Student: The target is a glutaredoxin-family arsenate reductase.

Target sequence: MTVLAKHKRQLLFIYSCESSFSKEMLAYASAVDKKLQIINICKEKISDTIWLEIAGMLNVTLGELFSPKHSNAEDVGDVTSFDETDWLKLINSKPSLLQVPIVVNADKALRIKEKTDMMNVLDN

Starting minibinder: DEEEEEVSSDVRKEAFRLAFDFFDEFGKDGDEESIERFLARYPDKSPKVLRRAREIIRRIIRRFRQQ

Computed backbone of the complex, before any changes:
Amino acid sequence: MTVLAKHKRQLLFIYSCESSFSKEMLAYASAVDKKLQIINICKEKISDTIWLEIAGMLNVTLGELFSPKHSNAEDVGDVTSFDETDWLKLINSKPSLLQVPIVVNADKALRIKEKTDMMNVLDN
Amino acid sequence: DEEEEEVSSDVRKEAFRLAFDFFDEFGKDGDEESIERFLARYPDKSPKVLRRAREIIRRIIRRFRQQ
């Protein structure tokens, strides 16, 4: 069971072995003075409930967790009518389509789109 | 929650900014000589900040080598 990082000294780092960018950001995260929990979405599953909590913390929909270029890629079909159940199924079957890394700290979540976004994690 | 934690938080934040600047310039192939040459350019930073930045840069380099 994945434990969300609710304490300011806890850091949950979600990345993909298929993303060189997210692997680079993981190296930066290793220097943070926090208790680091690392999840490689290539190998580990995160529960539906926790994905919903992460999306809520990010103030986004589940669909917004995916790259725009991947929304209709790889035989996913037409996603314009997807509901939450459809997005959760996609997360669980093709997690490589997610935009990673995603960081959780002190009950807050942040998507890392560039290196400078890591500074927001460090400010706690 | 004490003043010491706020000063430590400020030091940590400033040290990470230096570390990110280091990697922007030297990439993941930086070494000890490049670290010291880089930090020598900031004599106005506190010794605590420079010490923490050095530690951060070394830890990140080590992680890159493990990947």

All structures here are predicted, and the outcomes come from scoring their interfaces rather than from measurement.

The first step mutates the binder with D1N and F20M. D1 has no steady target contact, while F20, in helix 1, lies against target Y28, K115, M118 and M119. What happens?

Tutor: The variant is superior by the score and becomes the template, the design that further mutations build on. M20 touches target K115 and M119, with a backbone hydrogen bond to K115, and binder F16 gains target Y28. N1 stays free. Flexible methionine may let its neighbors settle, though neither mutation is tested alone.

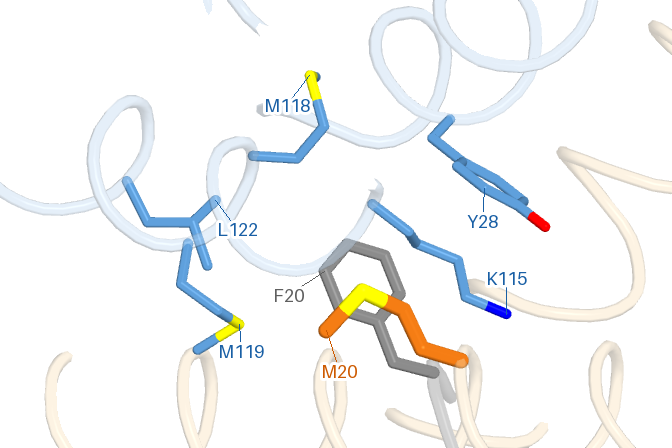
F20M near target Y28, K115 and M119, with the old side chain gray, the new one orange and target residues blue. Only one of the repeated predictions is pictured each time, with dashes for its possible hydrogen bonds; the discussion ignores those that don't recur across predictions.

Student: What about R17F with Q67W? R17 rests on target M119, and Q67, at the binder's tail, touches target K23 and hydrogen-bonds to its backbone.

Tutor: That is far inferior by the score, so the template stays. The binder cannot be placed with confidence, leaving no contacts to explain why.

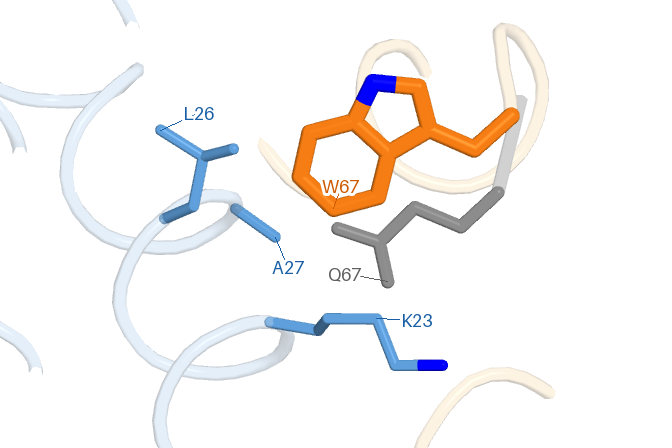
Q67W beside target K23, L26 and A27.

Student: M20V and Q67I change the residues that hydrogen-bond to target K115 and K23, respectively. How do they fare?

Tutor: By the score, they are inferior. V20 touches only target K115, I67 touches target K23, and both hydrogen bonds vanish. Valine may be too short to reach target M119, and isoleucine's side chain cannot donate a hydrogen bond.

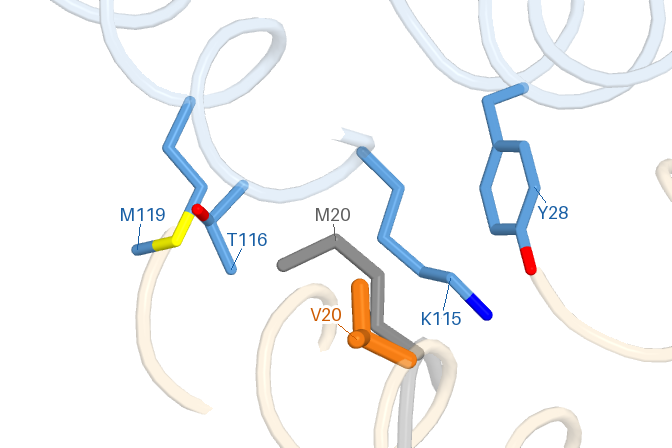
M20V among target Y28, K115, T116 and M119.

Student: Next come K13E and D24G. K13 touches target M119 and L122 and forms a salt bridge with D123, while binder D24 pairs with target K115.

Tutor: This step is inferior to the template. Both salt bridges go, E13 keeps only target L122, and G24 hardly reaches target K115. Lost charge pairing is a plausible cause, and glycine may also loosen the helix.

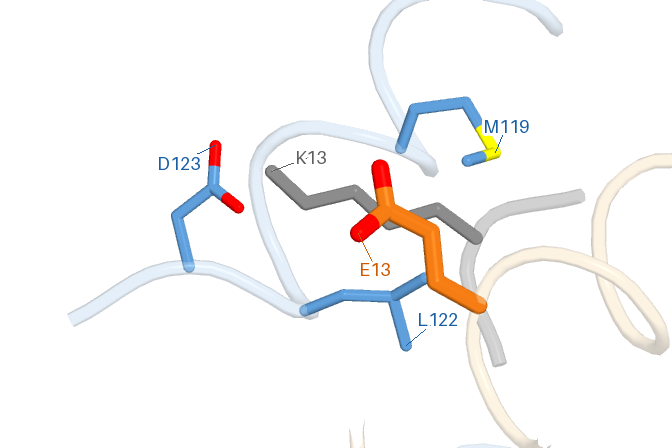
K13E near target M119, L122 and D123.

Student: And F23L with Q67F? F23 leans on target Y28, and Q67 bonds to the backbone of target K23.

Tutor: The score marks them inferior. L23 keeps target Y28 and F67 touches target K23 and L26, but the tail's hydrogen bond is gone, and binder F64 leaves target Y28. The added nonpolar contact apparently fails to compensate.

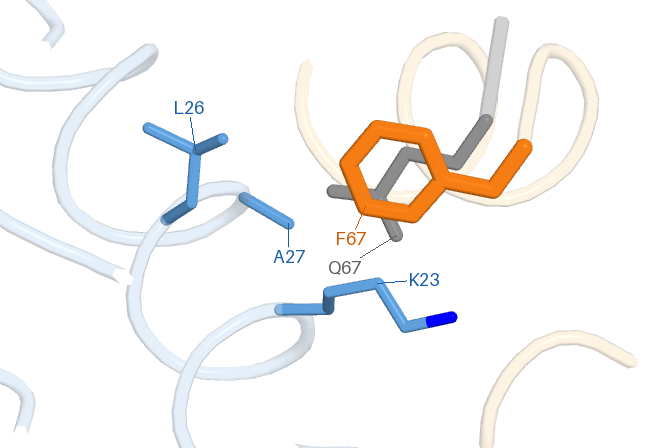
Q67F alongside target K23, L26 and A27.

Student: What do S9L and R63A do? S9 has no lasting contact, and R63, in helix 3, lies against target A27 and S30.

Tutor: The result is far superior by the score, and both enter the template. L9 reaches target L122, while A63 touches only target A27. A small, helix-friendly alanine may fit against the target helix more easily than arginine, though this step cannot divide the credit.

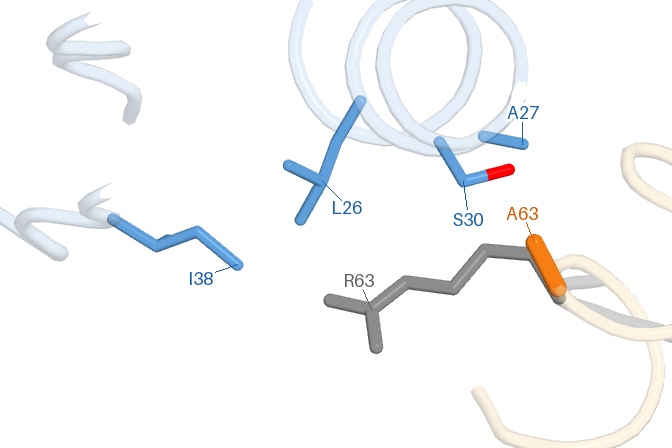
R63A facing target L26, A27 and S30.

Student: Now consider M20W and R52N. In this template, M20 contacts target Y28, K115 and M119, and binder R52 forms a salt bridge with target D33.

Tutor: The pair is inferior by the score. W20 adds target M118 and hydrogen bonding to K115, but binder F16 loses target Y28, and neither N52 nor binder R59 pairs with target D33. Those losses may outweigh what the larger ring adds.

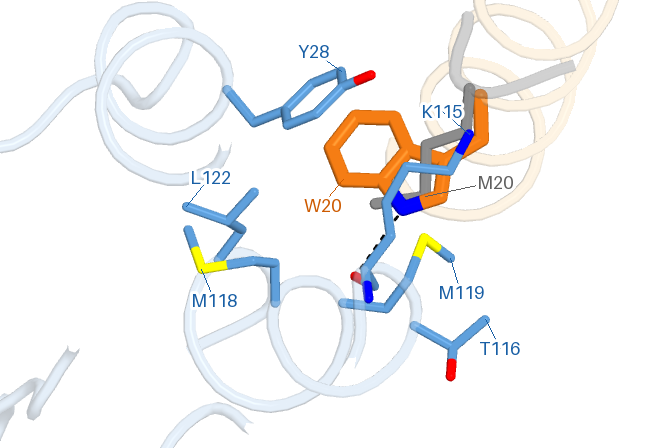
M20W amid target Y28, K115, M118 and M119.

Student: How about R12W, I60Q and F64I? R12 hydrogen-bonds to the backbone of target L122. I60 covers target A27, Y28 and A31, and F64 covers target E24, A27 and Y28.

Tutor: Together they are far inferior, with no reliable placement of the binder. Disturbing the nonpolar face of helix 3 could be responsible, but there are no contacts to confirm it.

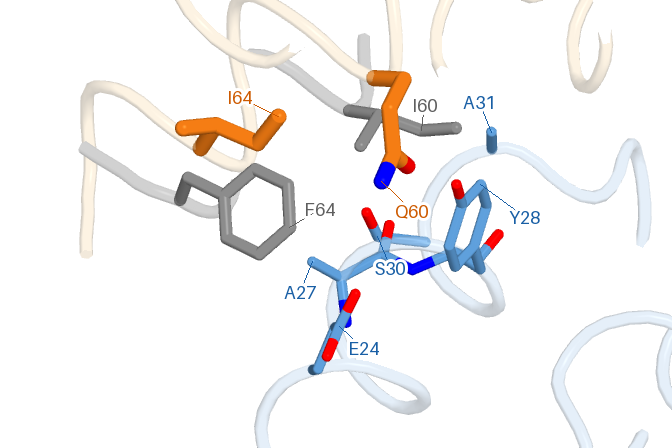
I60Q and F64I near target E24, A27, Y28 and A31.

Student: Another step pairs R59P with F64R. R59 touches target A31, bonds to the backbone of target S30 and pairs with target D33. F64 sits on target E24, A27 and Y28.

Tutor: By the score, this is inferior by a wide margin. Neither new residue holds a contact, and binder A63 loses target A27. Proline probably distorts helix 3, while arginine puts a charge where an aromatic ring fits.

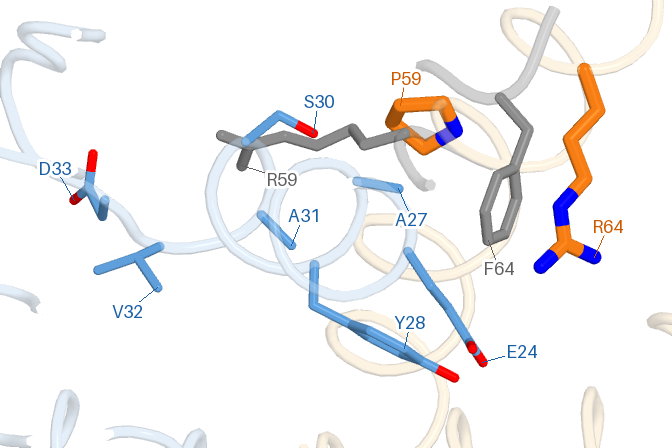
F64R and R59P with target E24, A27, Y28, S30, A31 and D33.

Student: What of R17I and F64Y? R17 only grazes target T116 and M119, and F64 still meets target E24, A27 and Y28.

Tutor: The score is essentially level, so the template stays. I17 rests on target M119, and Y64 keeps target E24 and A27 without Y28. Retaining an aromatic ring may be enough here.

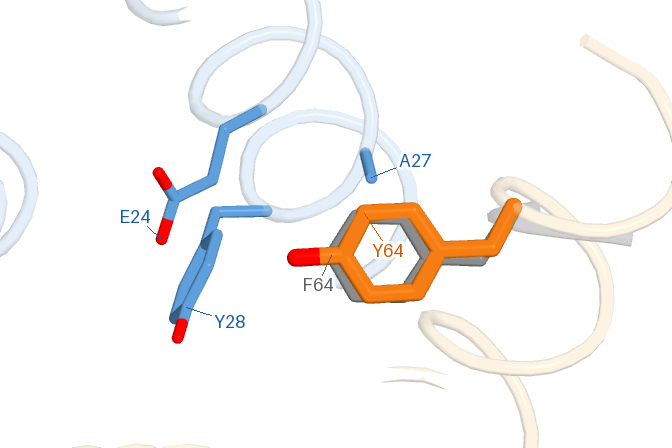
F64Y beside target E24, A27 and Y28.

Student: Take I56V, I60Q and A63G. I56 touches target A31, A63 touches target A27, and I60 spans both, plus target Y28.

Tutor: That combination is far inferior by the score, and no trustworthy arrangement emerges. My inference is that a polar glutamine and a helix-weakening glycine undermine this face.

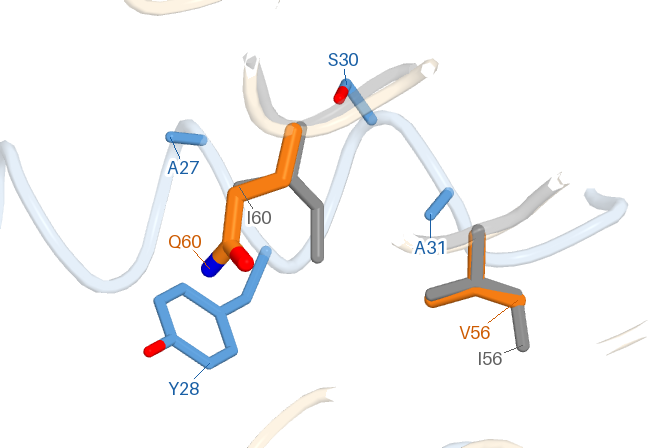
I60Q and I56V, with the variant laid onto the template's pose, near target A27, Y28 and A31.

Student: And R17E with I60L? R17 skims target T116 and M119, while I60 sits over target A27, Y28 and A31.

Tutor: They prove far inferior. E17 touches target M119, and L60 keeps target Y28 and A31 but loses A27. Leucine's shape or the reversed charge may matter, but these modest contact changes hardly explain so large a drop.

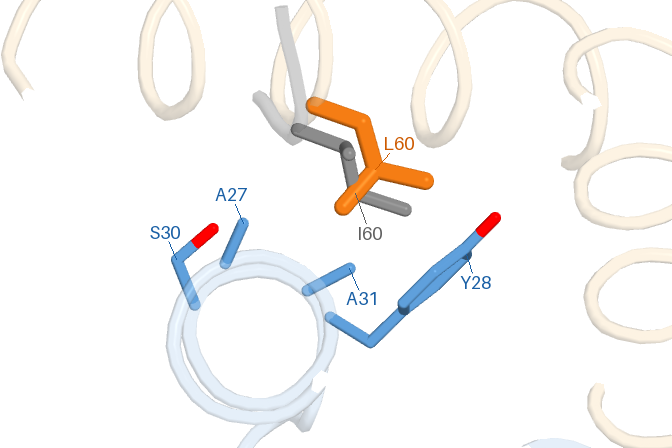
I60L facing target A27, Y28, S30 and A31.

Student: What follows from M20Y and I60E? M20 meets target Y28, K115 and M119, and I60 meets target A27, Y28 and A31.

Tutor: The design is far inferior by the score, and its position on the target is uncertain. Burying glutamate against that nonpolar patch is probably costly, though tyrosine may contribute.

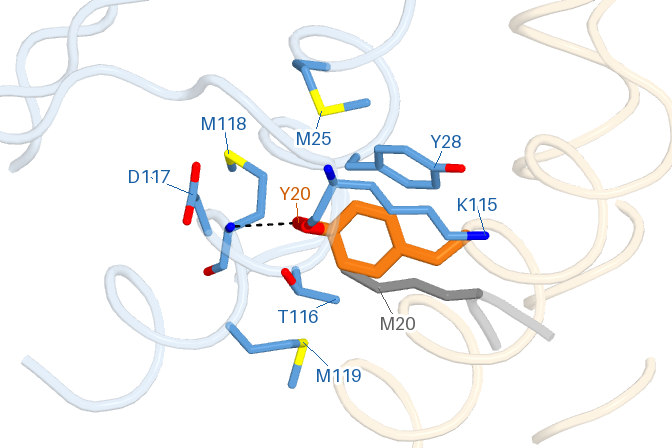
M20Y among target Y28, K115, M118 and M119.

Student: K13Y and D24Q replace the salt-bridge partners of target D123 and K115, respectively. What is the outcome?

Tutor: They roughly tie with the template and are not kept. Y13 lies on target M119, and Q24 hydrogen-bonds to target K115. The bridges therefore look replaceable, so the earlier K13E and D24G result may owe more to charge reversal or glycine.

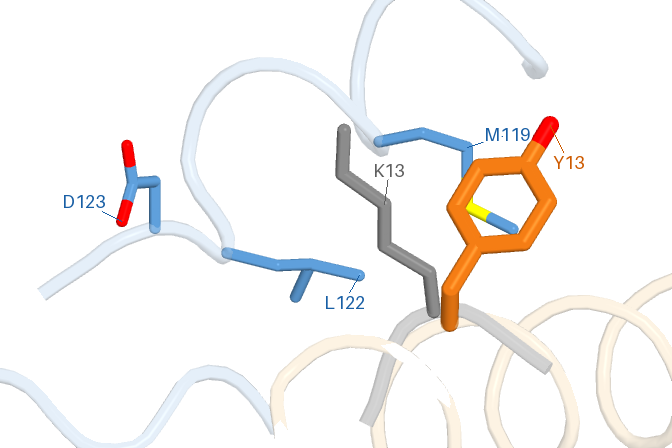
K13Y next to target M119, L122 and D123.

Student: How about L9S with R59K? L9 touches target L122, and R59 engages target S30, A31 and D33.

Tutor: The score hardly moves, and the template stands. S9 loses its contact, and K59 keeps only target A31. Since L9 seems dispensable, R63A is the likelier source of the earlier gain, although R59K clouds the comparison.

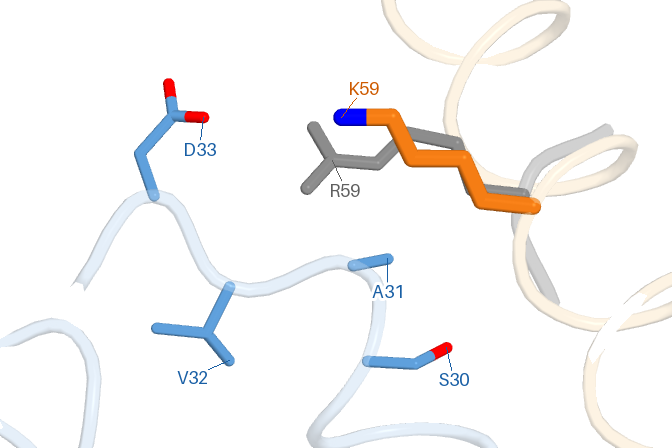
R59K near target S30, A31 and D33.

Student: Then M20F and I60V? Both old residues touch target Y28, with M20 also on target K115 and M119, and I60 on target A27 and A31.

Tutor: The variant is comparable by the score and is set aside. F20 keeps methionine's partners, and V60 holds target A27 and Y28. Valine branches like isoleucine, which may preserve the fit. Methionine shows no clear advantage over phenylalanine in this setting.

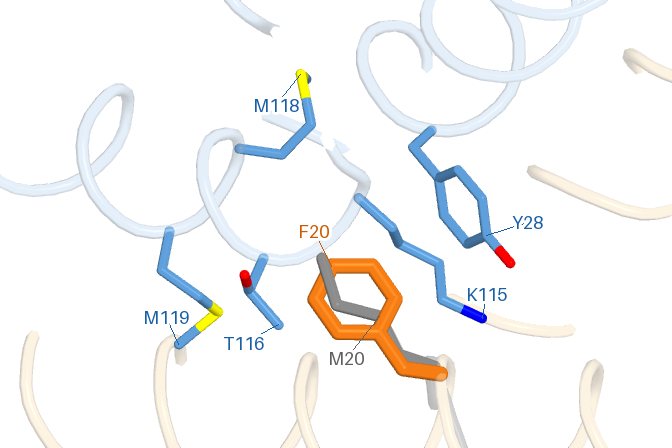
M20F against target Y28, K115 and M119.

Student: What about R12K and R17W? R12 bonds to the backbone of target L122, and R17 brushes target T116 and M119.

Tutor: They are neither superior nor inferior, so the template is unchanged. W17 settles on target T116 and M119, while K12 only skims target D33 and L122. The added contact may offset the lost hydrogen bond, or both may matter little.

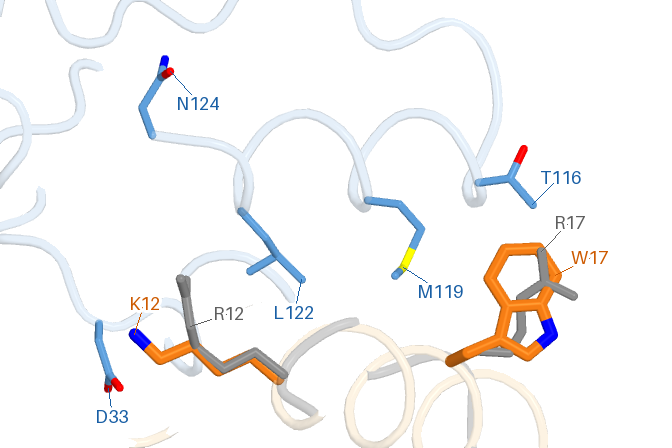
R17W and R12K with target D33, T116, M119 and L122.

Student: Suppose R12K comes with D21E and I56V. R12 bonds to target L122, D21 has no stable contact, and I56 touches target A31.

Tutor: This is superior by the score, and all three are kept. K12 lies against target L122 and bonds to its backbone, V56 retains target A31, and E21 stays free. Binder M20 gains target T116, while binder K13 loses its salt bridge and F64 leaves target Y28. The helices may seat differently, but the contacts single out no cause.

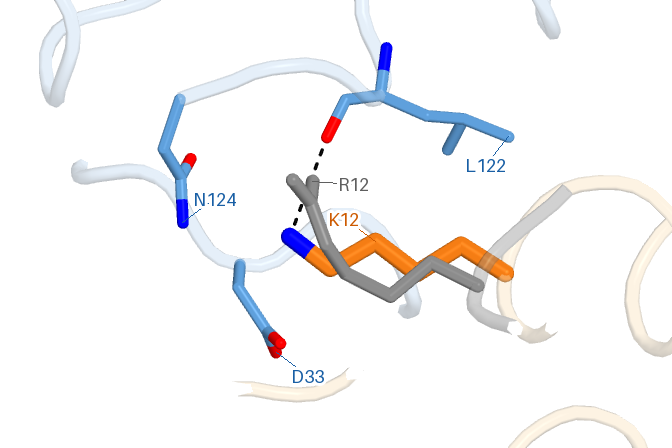
R12K near target D33, L122 and N124.

Student: Which design is best overall?

Tutor: That latest template, carrying D1N, S9L, R12K, F20M, D21E, I56V and R63A. It is far superior to the start by the score, with a confidently predicted interface.

Final sequence: NEEEEEVSLDVKKEAFRLAMEFFDEFGKDGDEESIERFLARYPDKSPKVLRRAREVIRRIIRAFRQQ

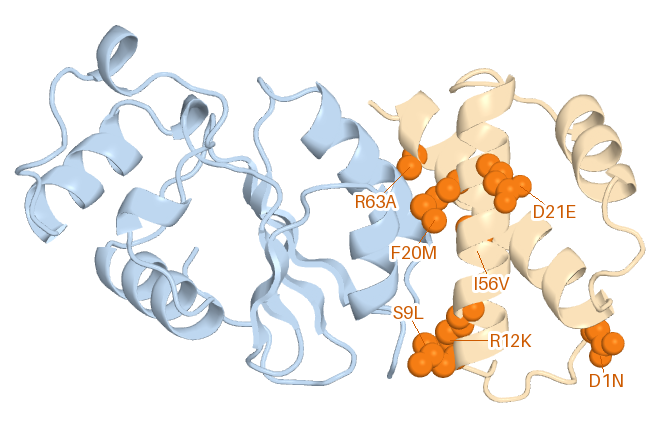
The whole final complex, with the target pale blue, the binder pale orange and side chains that differ from the start as orange spheres.

Student: So what does this target want from a binder?

Tutor: The predictions favor two helices covering the nonpolar surface around target A27, Y28, A31, M119 and L122. Binder helix 1 supplies F16, F23 and methionine or phenylalanine at 20. Helix 3 does best with isoleucine or valine at 56 and 60, a small alanine at 63 and an aromatic ring at 64.

Around that core, they favor polar partners: binder D24 or Q24 for target K115, binder R52 and R59 for target D33, and binder K12 and Q67 for the backbones of target L122 and K23. Binder positions 9, 13 and 17 tolerate some variety.

The predictions disfavor designs with polar residues at binder position 60, arginine at 64, acidic residues at 13 or 17, hydrophobic replacements for Q67, or proline or glycine in the contacting helices. Because the mutations come in groups, each of these preferences remains an inference.